User: How does this nanobody sit on its target, a DUF3617 family protein from Sphingomonadales?

Target: MTHWIALPIALLALLAVPGHTQNPQPGAMPALATVEPGQWFLKSRTSASGNRSVCVQDVRALLQVVHGTAACNRFVIANSARETTVHYTCPGSGHGRTTIKVETARLIQIESQGIVKQEPFAVEFEARRTGECKVAARAALR

Starting nanobody: EVQLVESGGGVVQPGGSLRLSCVASRIIVRLSAMAWYRQTPGNQRDWLATIYRNGDIYYADSVKGRFTVSRDNAKNTVYLQMNSLRPEDTALYYCRDVLSDYWGQGTLVTVSS

Backbone model:
Amino acid sequence: MTHWIALPIALLALLAVPGHTQNPQPGAMPALATVEPGQWFLKSRTSASGNRSVCVQDVRALLQVVHGTAACNRFVIANSARETTVHYTCPGSGHGRTTIKVETARLIQIESQGIVKQEPFAVEFEARRTGECKVAARAALR
Amino acid sequence: EVQLVESGGGVVQPGGSLRLSCVASRIIVRLSAMAWYRQTPGNQRDWLATIYRNGDIYYADSVKGRFTVSRDNAKNTVYLQMNSLRPEDTALYYCRDVLSDYWGQGTLVTVSS
Repeated sequence: MTHWIALPIALLALLAVPGHTQNPQPGAMPALATVEPGQWFLKSRTSASGNRSVCVQDVRALLQVVHGTAACNRFVIANSARETTVHYTCPGSGHGRTTIKVETARLIQIESQGIVKQEPFAVEFEARRTGECKVAARAALR
Repeated sequence: EVQLVESGGGVVQPGGSLRLSCVASRIIVRLSAMAWYRQTPGNQRDWLATIYRNGDIYYADSVKGRFTVSRDNAKNTVYLQMNSLRPEDTALYYCRDVLSDYWGQGTLVTVSS
């Protein structure tokens, strides 16, 4: 499954320009509905220095880990019960395409690629829920 | 250890063309994100183009329409076709594996009349 989207430039331009979809509709990503919020450890598959731990209150935040808390518009490209692919654009900060594959409610695979501040990025994480966030809603907002 | 070896640099007149090659070992080009950069004497390393595993390709605005990235998976090689070359394209050109952050040694391109 190398390419479920065959038109990278045309698709990117289409999603970037008409970015009027500012919030995904409820239920648009059924795979993510099964994923538990909480503290998550993201283990990089390509660089030990890329490991990180994050407090996740809204699991959709995992779609834009590289862009963090930037205000981005998201467009669902592909969707199934256990997998979703999203293109997102962040005005002034670039864009990304993220695939999340859900293995269990507490174990997911994250692949993301794109441009952040005029630099290419590519990340691959195995993400595992490790417990509850230690500082409730305020930690998640940081 | 990942190794990336660039070649194909040289001296060319303005308006000319060159094709750079990056041969990889210890990684599989088809499964990675491969990028081209260049560095001018001002110590700036500028991103030029990236080809991703899924075939998505992105270019910097400065080279869009003149440069084309491609890959040959059987040869584990990434190419940069450079057309309509200008004196400001004179630089040391690097190949990078974006996933692992390994860099080649570079190949020099000089565009002069």

Advisor: All structures and binding effects here are computed predictions, not laboratory measurements. Numbering runs sequentially along each chain, without an antibody scheme.

The binder lies mainly across the target's strands. Its framework Trp47 and CDR2 Tyr58 cover target Ile115, while Trp47, Tyr37, Thr50 and Val98 surround target Pro120. In CDR2, Tyr52, Asn54 and Asp56 meet target Gln113, and Arg53 pairs with Glu111 and Glu124. CDR3 reaches the target's Thr46 loop.

User: How does the binder edit Leu99→Ser alter recognition of the target?

Advisor: Predicted recognition improves, and this mutant becomes the baseline. In CDR3, leucine touches target Thr46, Ala122 and Glu124. Serine keeps only the Thr46 contact and its backbone hydrogen bond, while binder Tyr52 gains contact with target Gly114. A small polar residue may suit this spot near an acidic side chain better.

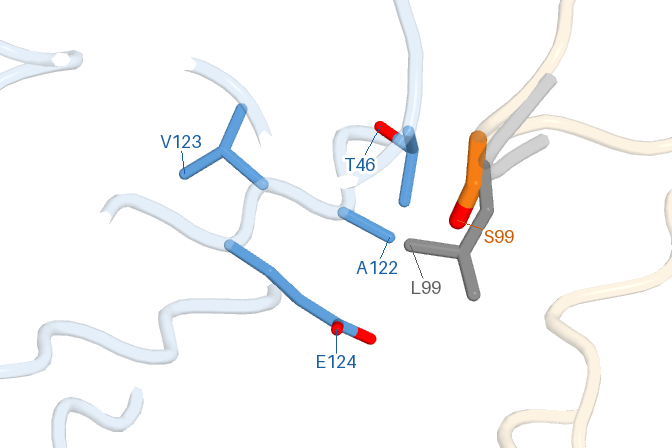
Leu99→Ser beside target Thr46, Ala122 and Glu124, with the old side chain gray, the new one orange and the target blue. The close-ups each come from a single predicted structure, whose polar contacts are dashed; the description keeps to bonds found in a majority of the models.

User: Characterise the binding outcome of Ser99→Ala.

Advisor: Impaired binding is predicted. Alanine still touches target Thr46, but the backbone hydrogen bond disappears, and a new salt bridge from binder Asp56 to target Arg97 does not compensate. Smallness alone seems insufficient; serine's polarity may help position the loop.

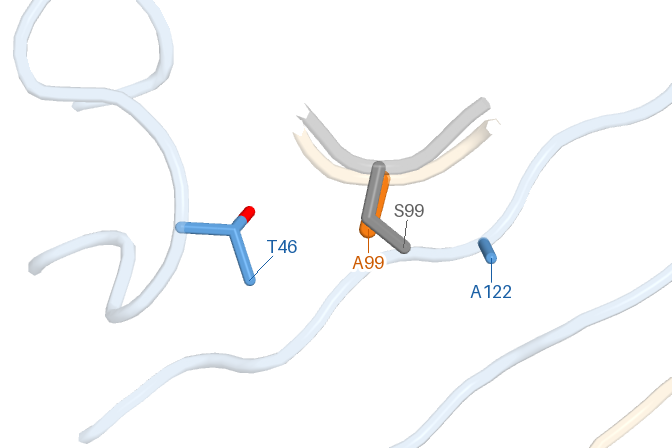
Ser99→Ala near target Thr46 and Ala122.

User: Judge the Arg96→Ile mutant: does binding drop?

Advisor: Yes, predicted binding drops sharply, and no reliable complex emerges. This CDR3 arginine only grazes target Glu119 and Pro120, so direct contacts do not explain the loss. It may support the loop's shape or supply useful charge near Glu119.

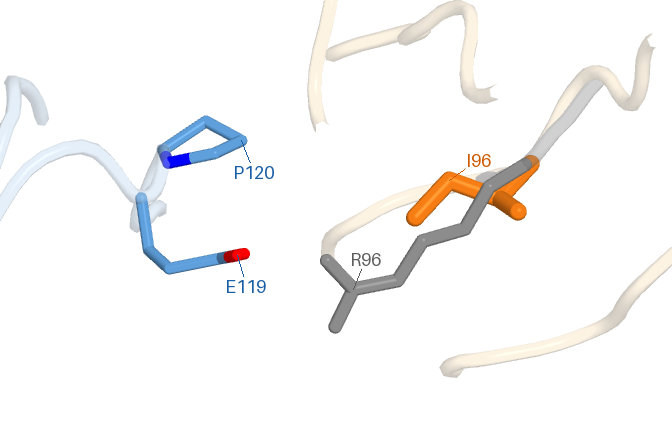
Arg96→Ile, overlaid on the baseline pose, near target Glu119 and Pro120.

User: Should I expect Val98→Tyr to boost binding?

Advisor: No, expect a steep decline, with the binder's placement left uncertain. This CDR3 valine nestles against target Pro120 and Phe121. A large aromatic ring probably cannot fit the same space.

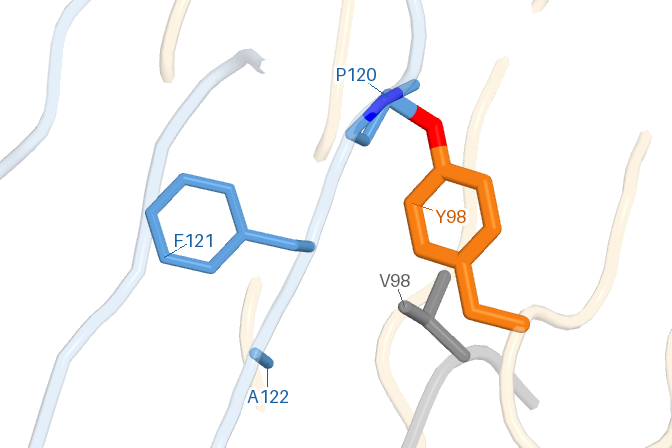
Val98→Tyr beside target Pro120, Phe121 and Ala122.

User: Explain briefly how Ala35→Thr + Tyr52→Asn + Val98→Leu changes binding.

Advisor: It severely erodes predicted binding, leaving no trustworthy pose. In the baseline, CDR1 Ala35 skims target Pro120, Val98 meets Pro120 and Phe121, and Tyr52 lies over Gln113, Gly114 and Ala122. Losing the ring or crowding the proline could each hurt, but their effects cannot be separated.

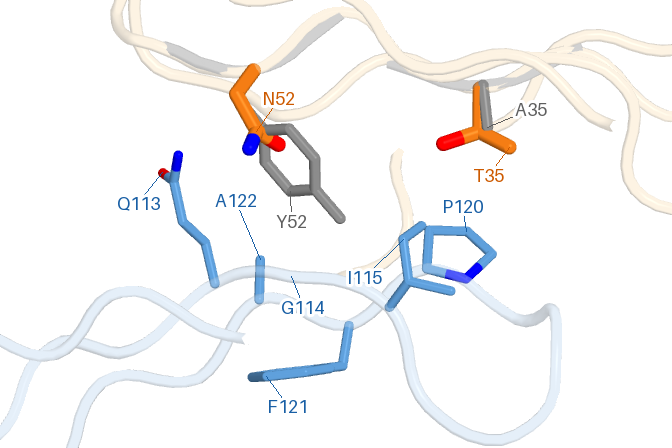
Tyr52→Asn and Ala35→Thr, overlaid on the baseline pose, near target Gln113, Gly114, Pro120 and Ala122.

User: How does Ser99→Asn alter recognition?

Advisor: Predicted recognition is essentially unchanged, so serine stays. Asparagine preserves both the contact and the backbone hydrogen bond with target Thr46, suggesting that another compact, neutral polar residue can serve here.

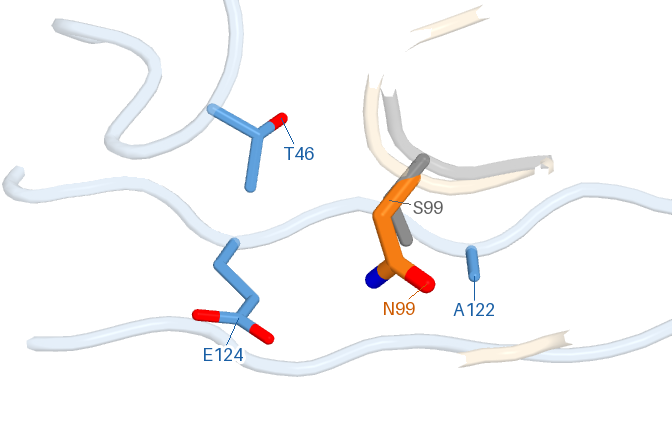
Ser99→Asn near target Thr46, Ala122 and Glu124.

User: Characterise the outcome of Tyr52→Phe.

Advisor: Improved binding is predicted, making this the new baseline. The ring still covers target Gln113, Gly114 and Ala122. Removing the hydroxyl gives up hydrogen bonds to the backbone of Gly114 and Phe121, and binder Asp56 loses its bond to Gln113. Those bonds may not have repaid the cost of taking polar groups out of water.

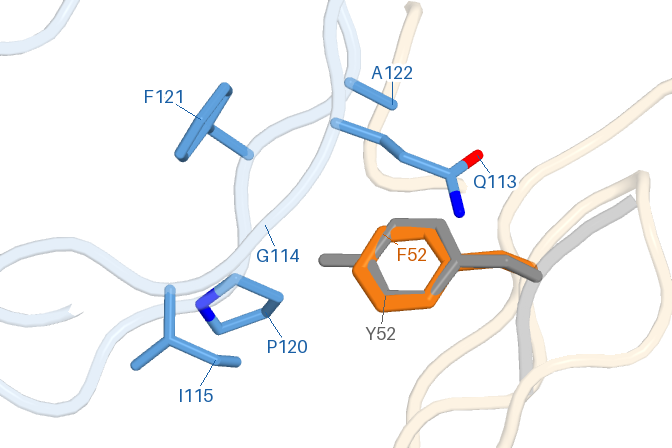
Tyr52→Phe among target Gln113, Gly114, Phe121 and Ala122.

User: Judge the Phe52→Ser mutant: does binding drop?

Advisor: Yes, it drops heavily in the prediction, and the binder has no dependable placement. Serine is probably too small to replace the ring's broad contact with target Gln113, Gly114 and Ala122. Glycine has no side chain, so it leaves a surface that a flat ring can approach closely.

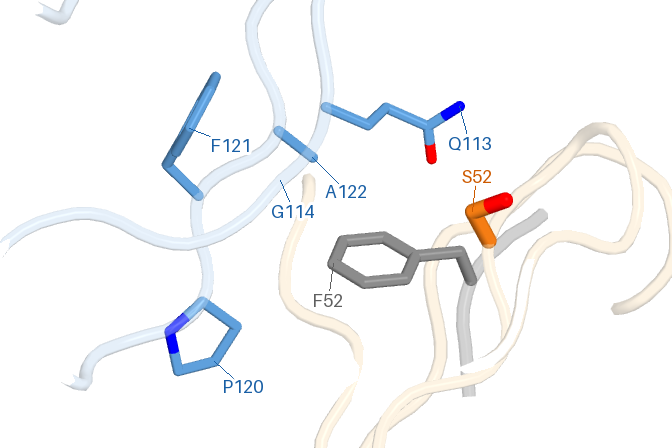
Phe52→Ser near target Gln113, Gly114 and Ala122.

User: Should I expect Phe52→Leu + Asp56→Thr + Ser99→Tyr to boost binding?

Advisor: No, expect a large decline, with no convincing complex. The edits replace the ring over target Gly114, a marginal CDR2 contact with Gln113, and the small residue at Thr46. Ring loss and added bulk at position 99 are plausible causes, though neither is isolated.

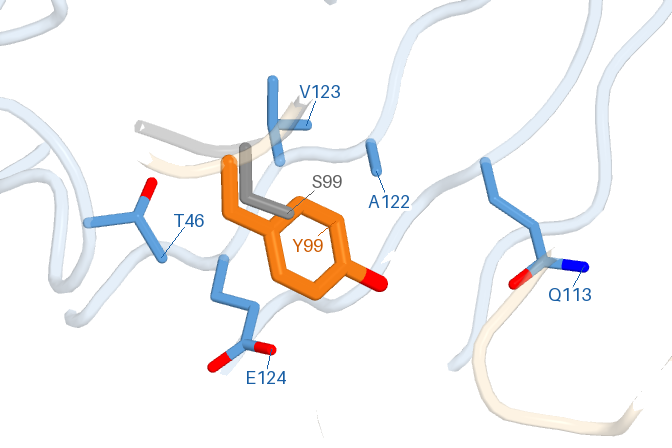
Ser99→Tyr, overlaid on the baseline pose, near target Thr46, Ala122 and Glu124.

User: Explain how Ser32→Leu + Asp56→Val + Tyr58→Glu changes binding.

Advisor: It boosts predicted binding, and all three edits enter the baseline. In CDR1, Ser32 has no lasting target contact, whereas leucine fits against Thr46, Ala122, Val123 and Glu124. Binder Arg30 also gains a salt bridge to Glu124. Val56, like aspartate, only brushes Gln113. Glu58 keeps tyrosine's contact with target Ile115 and replaces its packing against His95 with a hydrogen bond. Both the added nonpolar coverage and the polar pairings could help, so no single edit earns the credit.

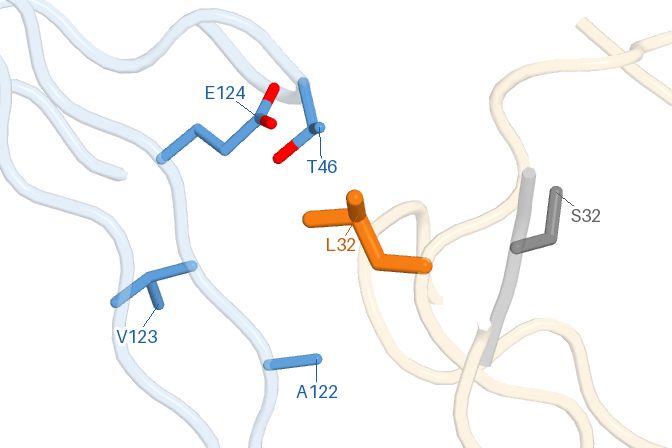
Ser32→Leu beside target Thr46, Ala122, Val123 and Glu124.

User: How does Leu32→Gln + Arg53→Thr + Glu58→Asp alter recognition?

Advisor: Predicted recognition worsens greatly. Gln32 gives up leucine's packing and merely skims target Glu124. Thr53 loses the salt bridges to Glu111 and Glu124, just grazing Gln113, and binder Phe52 loses contact with Ala122. Asp58 retains the His95 bond and Ile115 contact, so the damage more likely comes from the other edits.

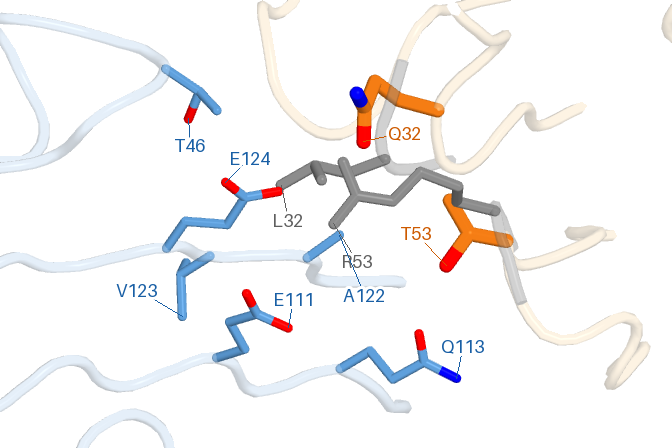
Leu32→Gln and Arg53→Thr near target Thr46, Glu111, Ala122 and Glu124.

User: Characterise the outcome of Phe52→Ser on the present baseline.

Advisor: Severely impaired binding is predicted again, with no settled pose. Even with Leu32 and Glu58 present, the binder appears to depend on the ring over target Gln113, Gly114 and Ala122.

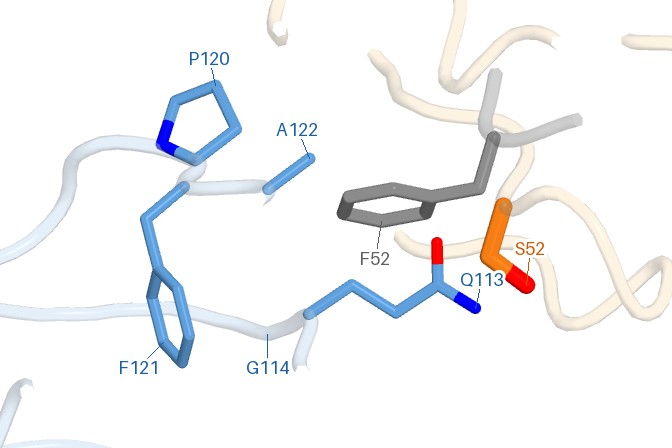
Phe52→Ser beside target Gln113, Gly114, Pro120 and Ala122.

User: Judge the Ser99→Lys mutant: does binding drop?

Advisor: Yes, predicted binding drops. Serine in this baseline simply rests against target Thr46. Lysine adds a backbone hydrogen bond there, reaches Ala122 and forms a salt bridge with Glu124. However, binder Arg30 loses its own bridge to Glu124, and Leu32 loses Thr46 and Ala122. The long side chain seems to compete with CDR1 for the same patch.

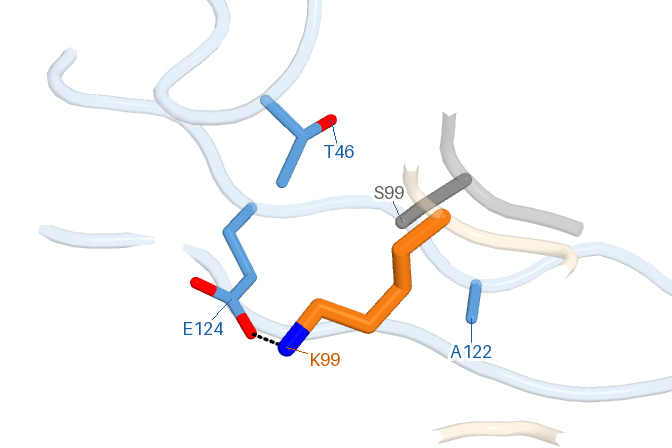
Ser99→Lys near target Thr46, Ala122 and Glu124.

User: Should I expect Arg53→His to boost binding?

Advisor: No, expect little change, and the baseline keeps arginine. Histidine gives up the salt bridges to target Glu111 and Glu124 and makes only faint contact with Glu111 and Gln113. Those bridges apparently add little, perhaps because water competes for the charges.

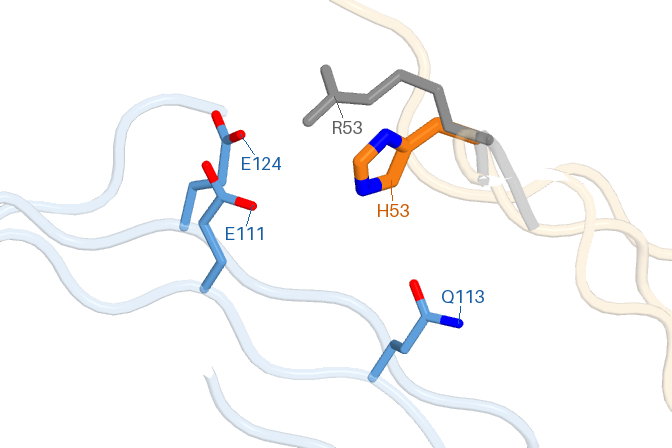
Arg53→His near target Glu111, Gln113 and Glu124.

User: Explain how Arg96→Gly changes binding.

Advisor: It strongly erodes predicted binding. The light contact with target Glu119 and Pro120 vanishes. Farther away, binder Arg30 loses target Glu124, and Leu32 loses Thr46 and Ala122. Together with the isoleucine result, this suggests that arginine helps hold the binding surface in position.

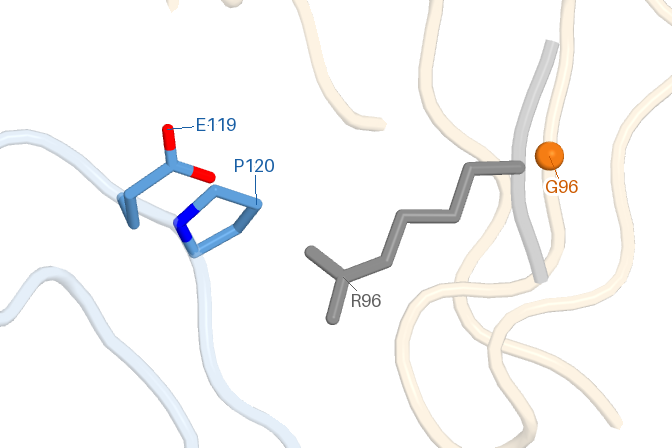
Arg96→Gly near target Glu119 and Pro120.

User: How does Ala35→Pro + Thr50→Val + Arg53→Glu alter recognition?

Advisor: Predicted recognition stays about the same, and the baseline stands. Pro35 meets target Pro120 more fully than alanine, and Val50 preserves threonine's contact there, but binder Val98 loses Pro120 and Phe121. Glu53 replaces the salt bridges with a like charge near Glu124. Gains and losses may cancel; in this combination, even charge reversal is tolerated.

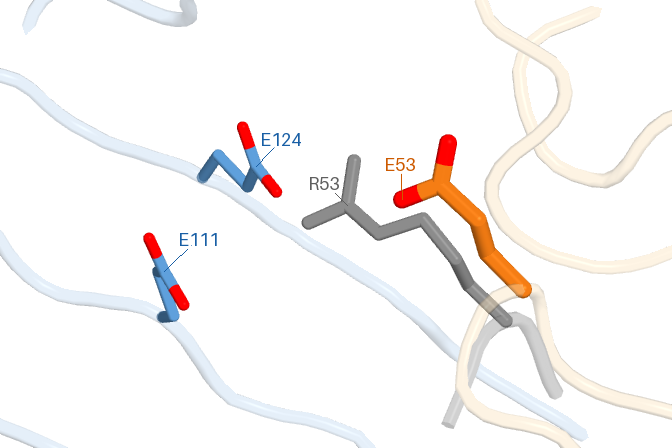
Arg53→Glu near target Glu111 and Glu124.

User: Characterise the outcome of Arg53→Lys.

Advisor: Essentially unchanged binding is predicted, so arginine remains. Lysine keeps the salt bridge to target Glu124 and drops the one to Glu111, consistent with a forgiving position.

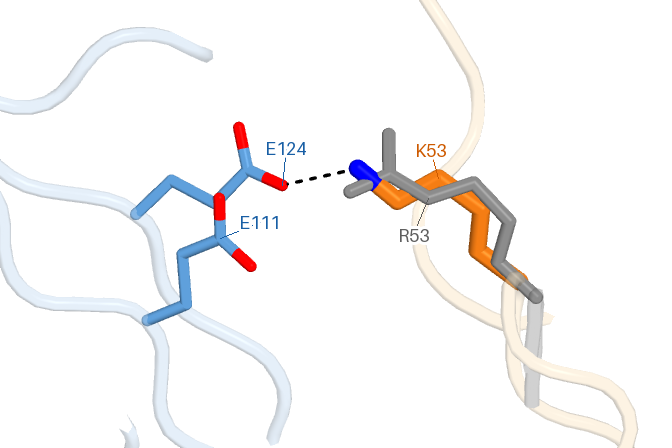
Arg53→Lys beside target Glu111 and Glu124.

User: Judge the Arg53→Lys + Glu58→Leu + Arg96→Tyr mutant: does binding drop?

Advisor: Yes, predicted binding falls a long way. Lys53 again pairs with target Glu124 and makes little difference on its own. Leu58 keeps the Ile115 contact but cannot hydrogen-bond to His95, while Tyr96 loses arginine's light touch on Glu119 and Pro120. The other substitutions at position 96 make it the likelier cause, though Leu58 may contribute.

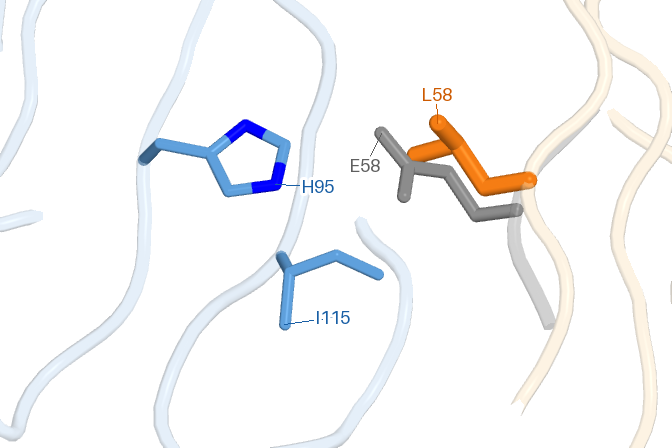
Glu58→Leu near target His95 and Ile115.

User: Which design comes out best overall?

Advisor: The baseline carrying Ser32→Leu + Tyr52→Phe + Asp56→Val + Tyr58→Glu + Leu99→Ser. Its predicted binding is far better than the starting design's, and its interface is modelled with confidence.

Final nanobody: EVQLVESGGGVVQPGGSLRLSCVASRIIVRLLAMAWYRQTPGNQRDWLATIFRNGVIEYADSVKGRFTVSRDNAKNTVYLQMNSLRPEDTALYYCRDVSSDYWGQGTLVTVSS

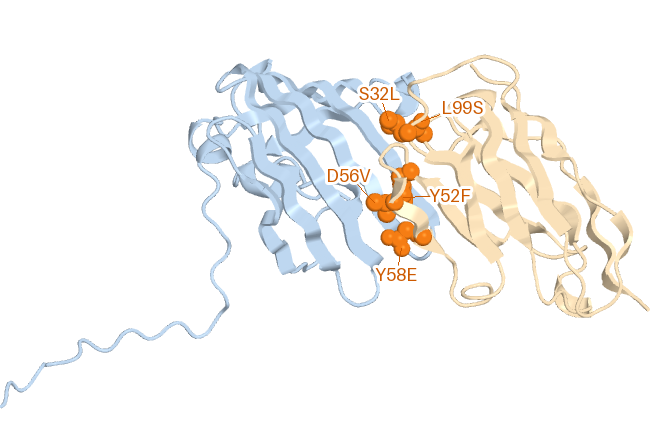
The final complex, with the target pale blue, the binder pale orange and side chains that differ from the start as orange spheres.

User: What does this target want from a binder?

Advisor: The predictions favor close, largely nonpolar coverage of its strands. Binder position 52 wants an aromatic ring over target Gln113, Gly114 and Ala122, preferably phenylalanine. Trp47, Thr50 and a compact Val98 enclose target Pro120, with Tyr37 bonding to Glu119 and Asn54 to Gln113. Arg96 is worth keeping despite its slight contact, and position 99 suits serine or asparagine beside target Thr46.

Leu32 against the target's Ala122 to Glu124 stretch and Glu58 beside His95 are favored as a set with Val56. Position 53 is more permissive than its salt bridges suggest.

The predictions argue against shrinking the ring at 52, placing a bulky aromatic at 98, replacing Arg96, or putting a long side chain at 99, where new contacts can come at the expense of CDR1's.